# Exploring a nanobody interface on a bacterial PIN domain

The target is a bacterial PIN domain-containing protein: MYTLDTNAIIYYLNGDKDAVQFLNKILARPVTLYVSAMVEIELFSSKNVSQIELSNIEAILETTFNVPIDSRVARLAAKLRRDFNIKIPDSAIAATALLTNTTLITRNDKDFRKIPDLKLERI

The starting binder is a 124-residue nanobody: QVQLQESGGGLVQAGGSLRLSCTVSGRLLSGSSLGWFRQAAGKGREFVAAMLWGRDSTYHTDSVKGRFTISKDSAKNTMYLQMNSLKPEDTAVYYCAHNNGGLFGVKPQHYPNWGQGTQVTVSS

This is the structural model for those sequences.
């Protein structure tokens, strides 16, 4: 079971070889993919997103399990931000992975490596 | 692993219709995604439509939306592309593509498995 970071989805949508190979491999078997509501904010916040790109993002999100940022997620994210000096979006995404007990899939794992209990897979 | 065979191409006048079929031989996982691509002479493979095999999720590129409809017959392991209101710019070799993963992909790189293609020619 996995949690997806924003950049993992973007690299997949753009056809990046490593992202496609990794995601195709893990999805060859039944798995649950979690996506934080923070990731949805980031995906839909791009100023230059075409209608085609928005439709692609929506199609991918239909295959994932959206995780809201409720009080449990928000308070754990706040703790991670205090303890490891993590920016708000990354702290919410990491908290989602920790609370779902899943491996976080990301391209940019540098800040996430600061969190000792977080399982990471760099694509 | 799986083998893909397209059929149903041919010559048609503008405004006409064709239905393409993609028959899958071998084990088709419920989590698979299947797509239609096309390649006009001298161009790269262009995304047309895709579906998740085990779900009702479909997506069509804007230039074919409202004209083309992707569907399936699970008992026959067959995906279809109904093409209506055909235009000369729809002339291409149409390919069926397959991916074991359950995510939509709109790039050829998303699909490791491909059929041989079927020619669609739309005359003015």

The site is mostly helical. In the starting design, the binder's CDR3 loop covers target residues including Y12, N24, L27, N56 and I60, while its CDR2 reaches target S55. Numbering runs sequentially along each chain, not by an antibody scheme.

All structures and effects on binding here are computed predictions, and none has been measured. Each round alters the reference, meaning the best design so far, and is compared with it.

## Round 1: N99L and N100L

Q: Should this pair of CDR3 substitutions be considered a gain-of-binding variant?

A: Yes, it is predicted to gain binding. Binder N99 gives up a hydrogen bond to target N24, and L99 only grazes target Y12 and N24. Binder L100 settles against target A28, which the asparagine merely brushed. Elsewhere, binder R55 gains a salt bridge to target E62, and binder F104 meets target S55.

Nonpolar side chains may suit this edge of the site, though this round cannot divide the credit. Both leucines enter the reference.

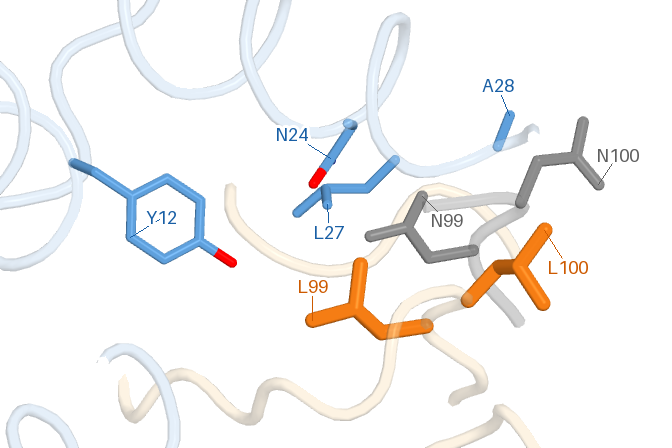
N99L and N100L near target Y12, N24, L27 and A28, with old side chains gray, new ones orange and target residues blue. The close-ups each come from a single predicted structure, whose polar contacts are dashed; some don't hold up in repeat predictions, and the text doesn't count them.

## Round 2: G105R

Q: Would G105R be a stronger or a weaker candidate for binding the target?

A: Weaker, the prediction suggests. The CDR3 glycine lies lightly against target N56, while the arginine only skims target L13 and G15 in a shifted pose. CDR2 gains hydrogen bonds, but the salt bridge to target E62 and packing on target I52 and A28 disappear. The loop may need glycine's small size or flexibility, and the reference keeps it.

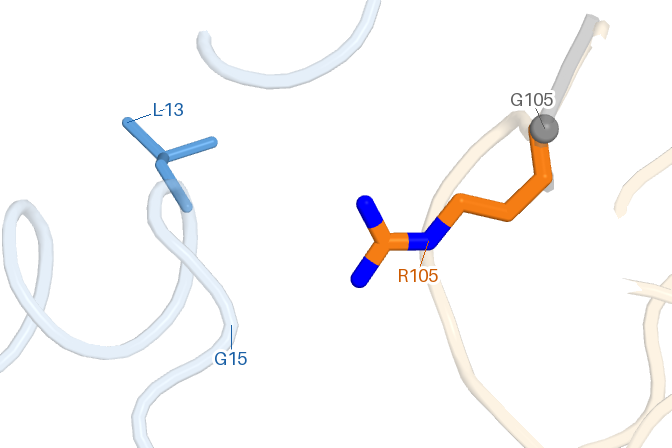
G105R near target L13 and G15, with the old binder laid onto the new pose.

## Round 3: F104L

Q: How would you characterise the binding outcome of F104L?

A: Predicted binding is severely impaired. Binder F104, in CDR3, spreads across target I52, S55, N56 and A59, and its backbone hydrogen bonds to N56. The leucine variant yields no reliable pose, so its contacts cannot be read. Perhaps this helix face needs a broad, flat ring. F104 stays.

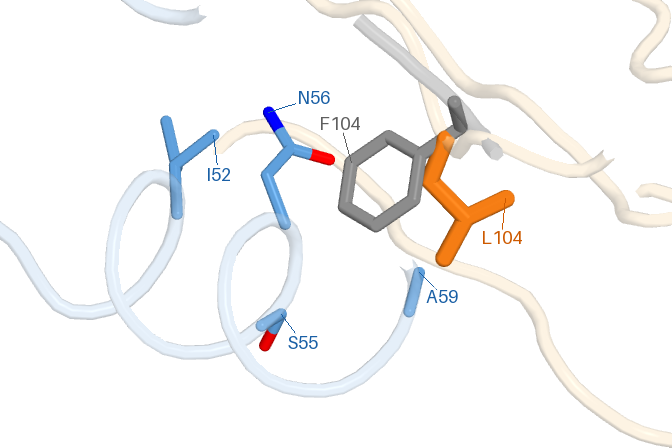
F104L with target I52, S55, N56 and A59.

## Round 4: L100N

Q: If L100N were made, would it lose grip on the target?

A: No, its predicted grip stays about the same. Restoring asparagine trades packing on target A28 for glancing contact with A28 and N24, while binder Q109 picks up target G15. This suggests that L99 accounts for most of the first round's gain. The reference retains L100.

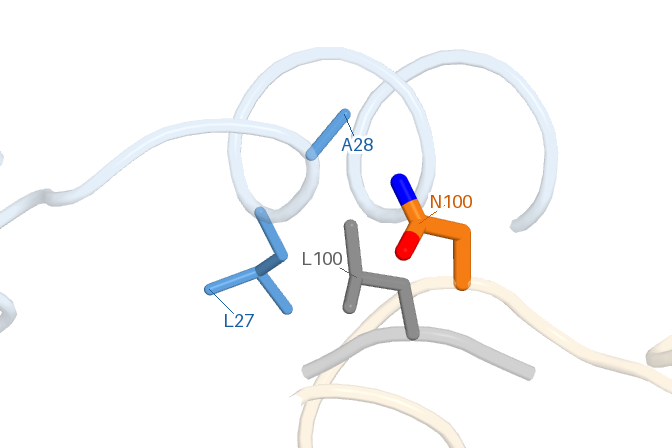
L100N beside target L27 and A28.

## Round 5: L103W

Q: Does L103W count as a gain-of-binding variant?

A: Yes, it gains a great deal of predicted binding. Binder L103, in CDR3, sits among target Y12, L27, I60 and T63. Tryptophan keeps those neighbours, reaches target L4 and L23, and hydrogen bonds to T63. Binder H110 also gains packing on target L13.

The larger ring appears to fill a hydrophobic pocket that leucine leaves partly empty, while offering an NH for polar contact. W103 joins the reference.

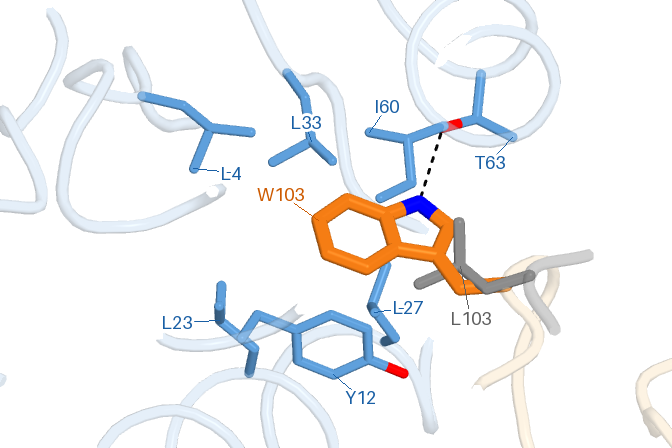
L103W among target L4, Y12, L23, L27, L33, I60 and T63.

## Round 6: G102P

Q: Is G102P a stronger or a weaker candidate?

A: Stronger, it seems from the prediction. The CDR3 glycine hardly meets target T63, whereas proline rests on both T63 and L27. Its ring adds nonpolar surface and may also stiffen the loop beside binder W103. P102 is carried forward.

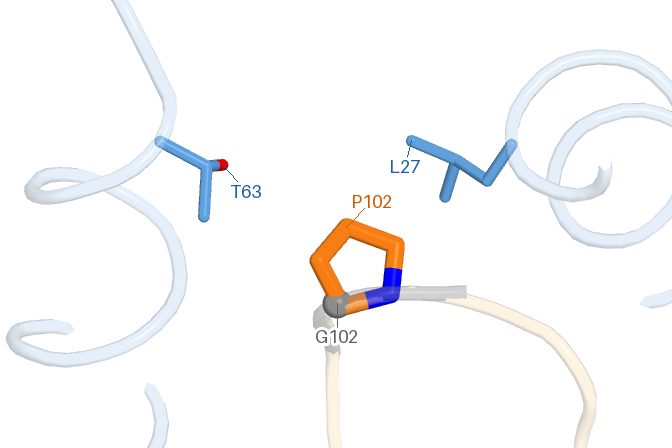
G102P next to target L27 and T63.

## Round 7: H110F

Q: What is the binding outcome of H110F?

A: Modelled binding is greatly impaired. Binder H110, in CDR3, packs against target Y12 and L13 and hydrogen bonds to the Y12 backbone. Phenylalanine keeps that packing and a backbone bond to target N24, and adds target G15 and V20, but its ring cannot make the bond to Y12.

That bond may matter more than the new contacts here and elsewhere in the loop. H110 remains.

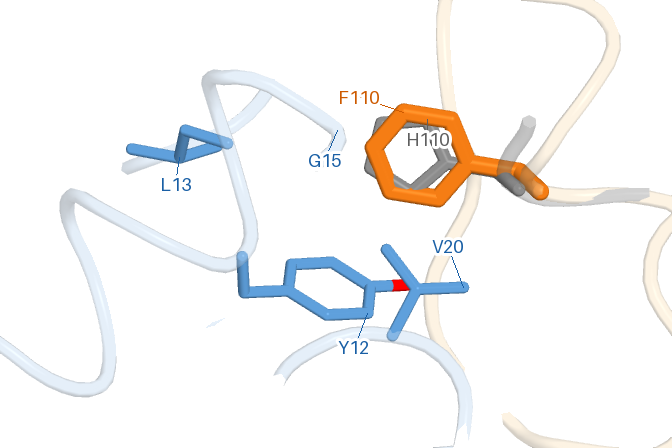
H110F with target Y12, L13, G15 and V20.

## Round 8: R55W and K107D

Q: Would a variant with R55W and K107D lose grip on the target?

A: Yes, its grip is expected to loosen sharply. In CDR2, W55 abandons the salt bridge to target E62 for contacts with target L13, N14, E53 and I57. In CDR3, D107 finds no lasting partner, where lysine lay against target N14 and G15.

The pose shifts, and binder W103 loses target L23 while gaining L33. Either substitution could be responsible, and neither is kept.

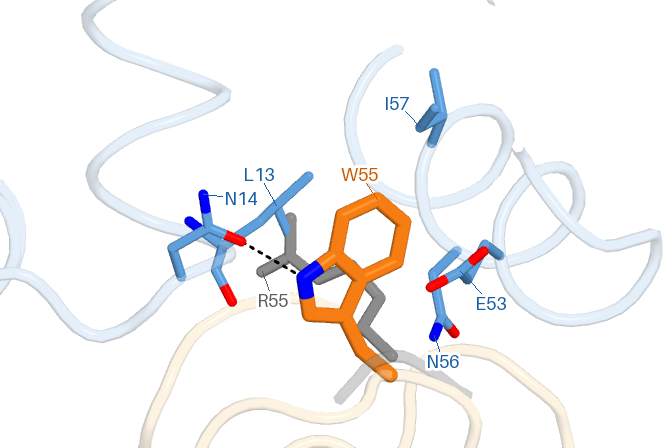
R55W near target L13, N14, E53, N56 and I57, with the old binder laid onto the new pose.

## Round 9: R55H and L100Y

Q: Should R55H with L100Y be considered a gain-of-binding variant?

A: No, it loses much of its predicted binding. Binder H55 has no stable contact to replace the salt bridge with target E62. Binder Y100 adds target L27 to its contact with A28, but binder F47, Y59 and L99 lose their packing on target I52, S55 and N24, respectively.

The missing charge pair is a plausible cause, though the tyrosine could contribute. The reference is unchanged.

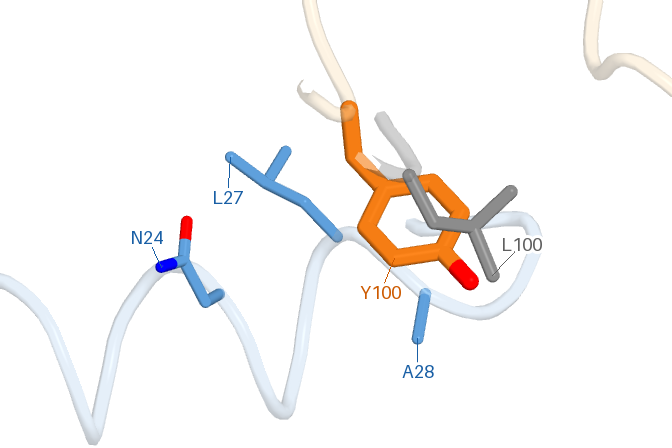
L100Y beside target N24, L27 and A28.

## Round 10: F104V

Q: Would F104V make a stronger or a weaker candidate?

A: Weaker, by prediction. Binder V104 makes a backbone hydrogen bond to target N56 but loses the ring's packing along that helix. Binder Y59 and V106 take up contact with target I52, apparently without making up the difference. Valine seems too small to cover this surface, so F104 stays.

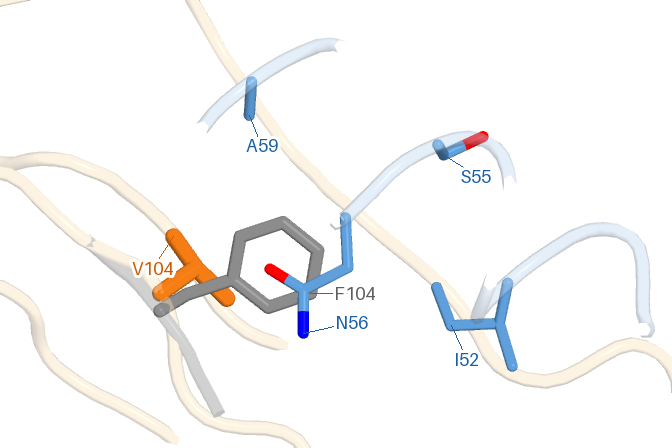
F104V with target I52, S55, N56 and A59.

## Round 11: Y59N

Q: How would you characterise binding after Y59N?

A: It is strongly impaired in the model. Binder Y59, in CDR2, lies against target S55 and A59. Asparagine replaces that packing with a hydrogen bond to the target I52 backbone, and binder F104 loses touch with target I52 and S55. The tyrosine may both cover the helix and support F104, and the reference keeps it.

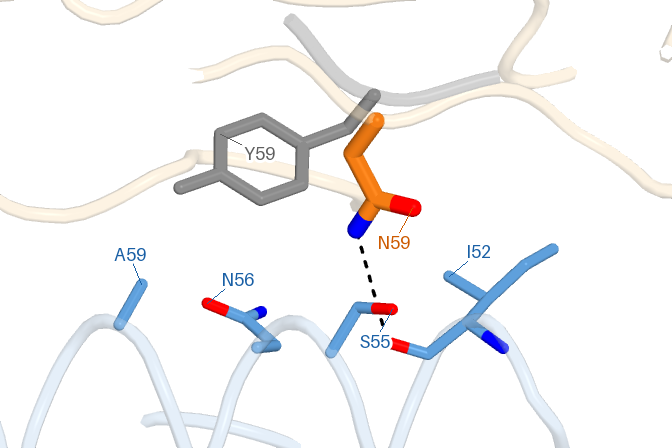
Y59N near target I52, S55, N56 and A59.

## Round 12: K107W

Q: If K107W were made, would its grip loosen?

A: No, the computed grip is essentially unchanged. Binder W107 covers target N14 and G15 as lysine does, and adds a hydrogen bond to the target L13 backbone. Binder Q109 bonds to the target G15 backbone, while binder H110 loses its packing on L13. These changes may cancel, and the positive charge looks dispensable. K107 is retained.

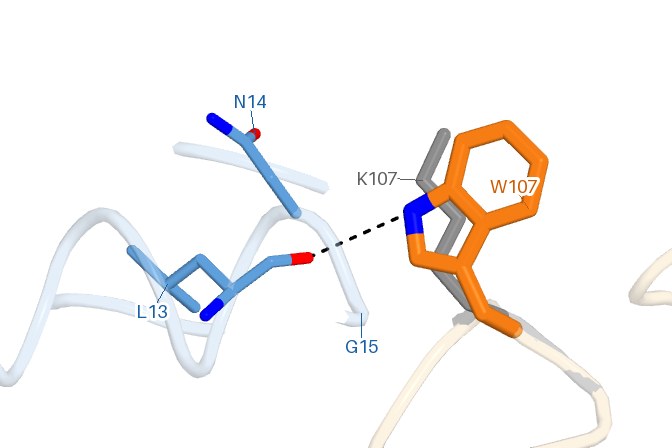
K107W beside target L13, N14 and G15.

## Round 13: Y59W and W103Y

Q: Is Y59W with W103Y a gain-of-binding variant?

A: No, the predicted loss is large. Binder W59 contacts target Q51 and I52 in place of S55 and A59. Binder Y103 hydrogen bonds to target Y12 and meets N56, but gives up target L4, L23 and T63. Binder P102 also loses target L27.

A less well filled pocket would fit round 5, but the two substitutions cannot be separated. Both are dropped.

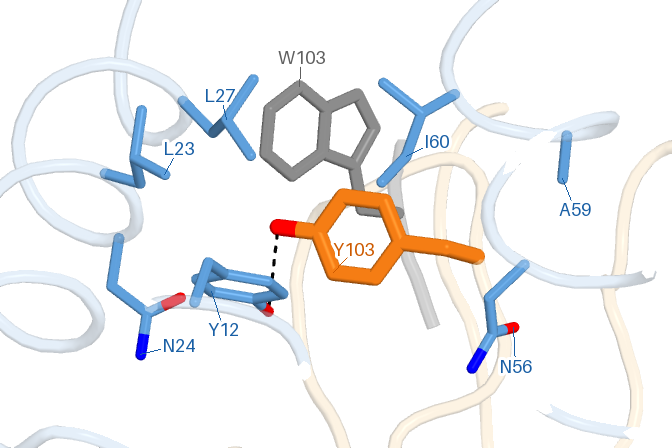
W103Y among target Y12, L23, N24, L27, N56, A59 and I60.

## Round 14: L100M

Q: Would L100M be a stronger or a weaker candidate?

A: Neither; it seems equivalent in the prediction. Methionine rests on target A28 just as leucine does. As in round 4, this binder position looks tolerant, and L100 stays.

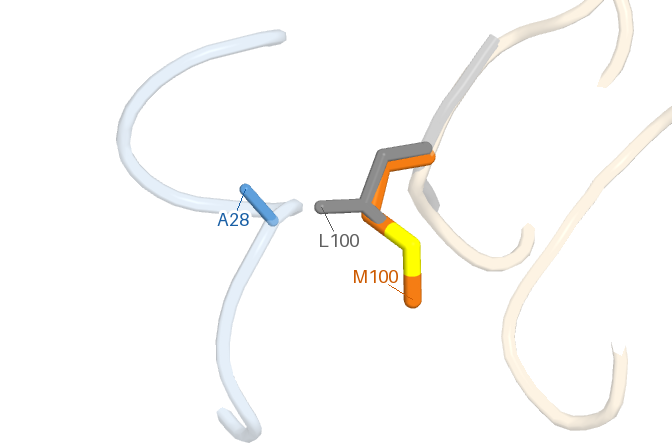
L100M against target A28.

## Round 15: F104R

Q: What is the binding outcome of F104R?

A: Predicted binding is heavily impaired. Binder R104 only brushes target S55, N56 and A59, and loses I52. A flexible, charged chain presumably cannot cover this uncharged patch as the phenyl ring does. The reference keeps F104.

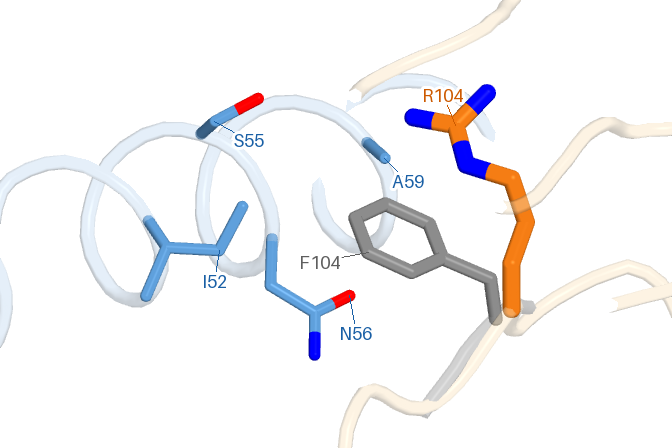
F104R with target I52, S55, N56 and A59.

## The resulting design

The best design overall carries N99L, N100L, G102P and L103W. It is predicted to bind far better than the start, with a confidently modelled interface.

Its sequence is: QVQLQESGGGLVQAGGSLRLSCTVSGRLLSGSSLGWFRQAAGKGREFVAAMLWGRDSTYHTDSVKGRFTISKDSAKNTMYLQMNSLKPEDTAVYYCAHLLGPWFGVKPQHYPNWGQGTQVTVSS

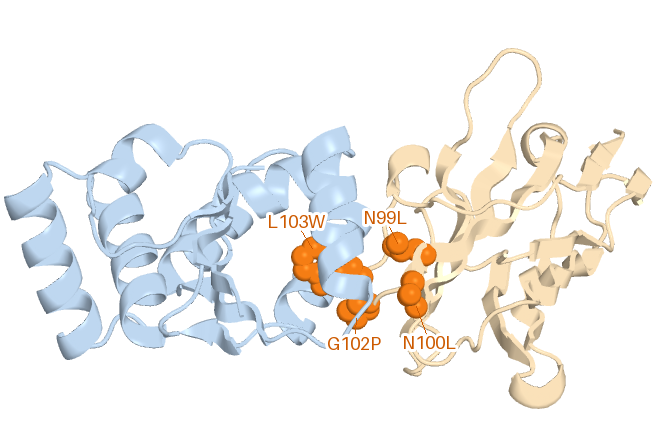
The final complex, with the target pale blue, the binder pale orange and side chains that differ from the start as orange spheres.

## What this target wants from a binder

The predictions favor tryptophan at binder position 103, filling the pocket of target L4, Y12, L23, L27 and I60 and hydrogen bonding to T63. Beside it, they favor proline at 102 and probably leucine at 99. Along the target helix from I52 to A59, they favor the aromatic rings of binder F104 and Y59.

Polar contacts appear to matter too: binder H110 with the target Y12 backbone and, less certainly, binder R55 with target E62, since R55 is only ever changed in pairs. Binder position 100 accepts leucine, methionine or asparagine, and 107 accepts lysine or tryptophan.

The predictions argue against leucine, valine or arginine at binder position 104, asparagine at 59, arginine at 105 and phenylalanine at 110, where added packing does not appear to make up for a lost hydrogen bond.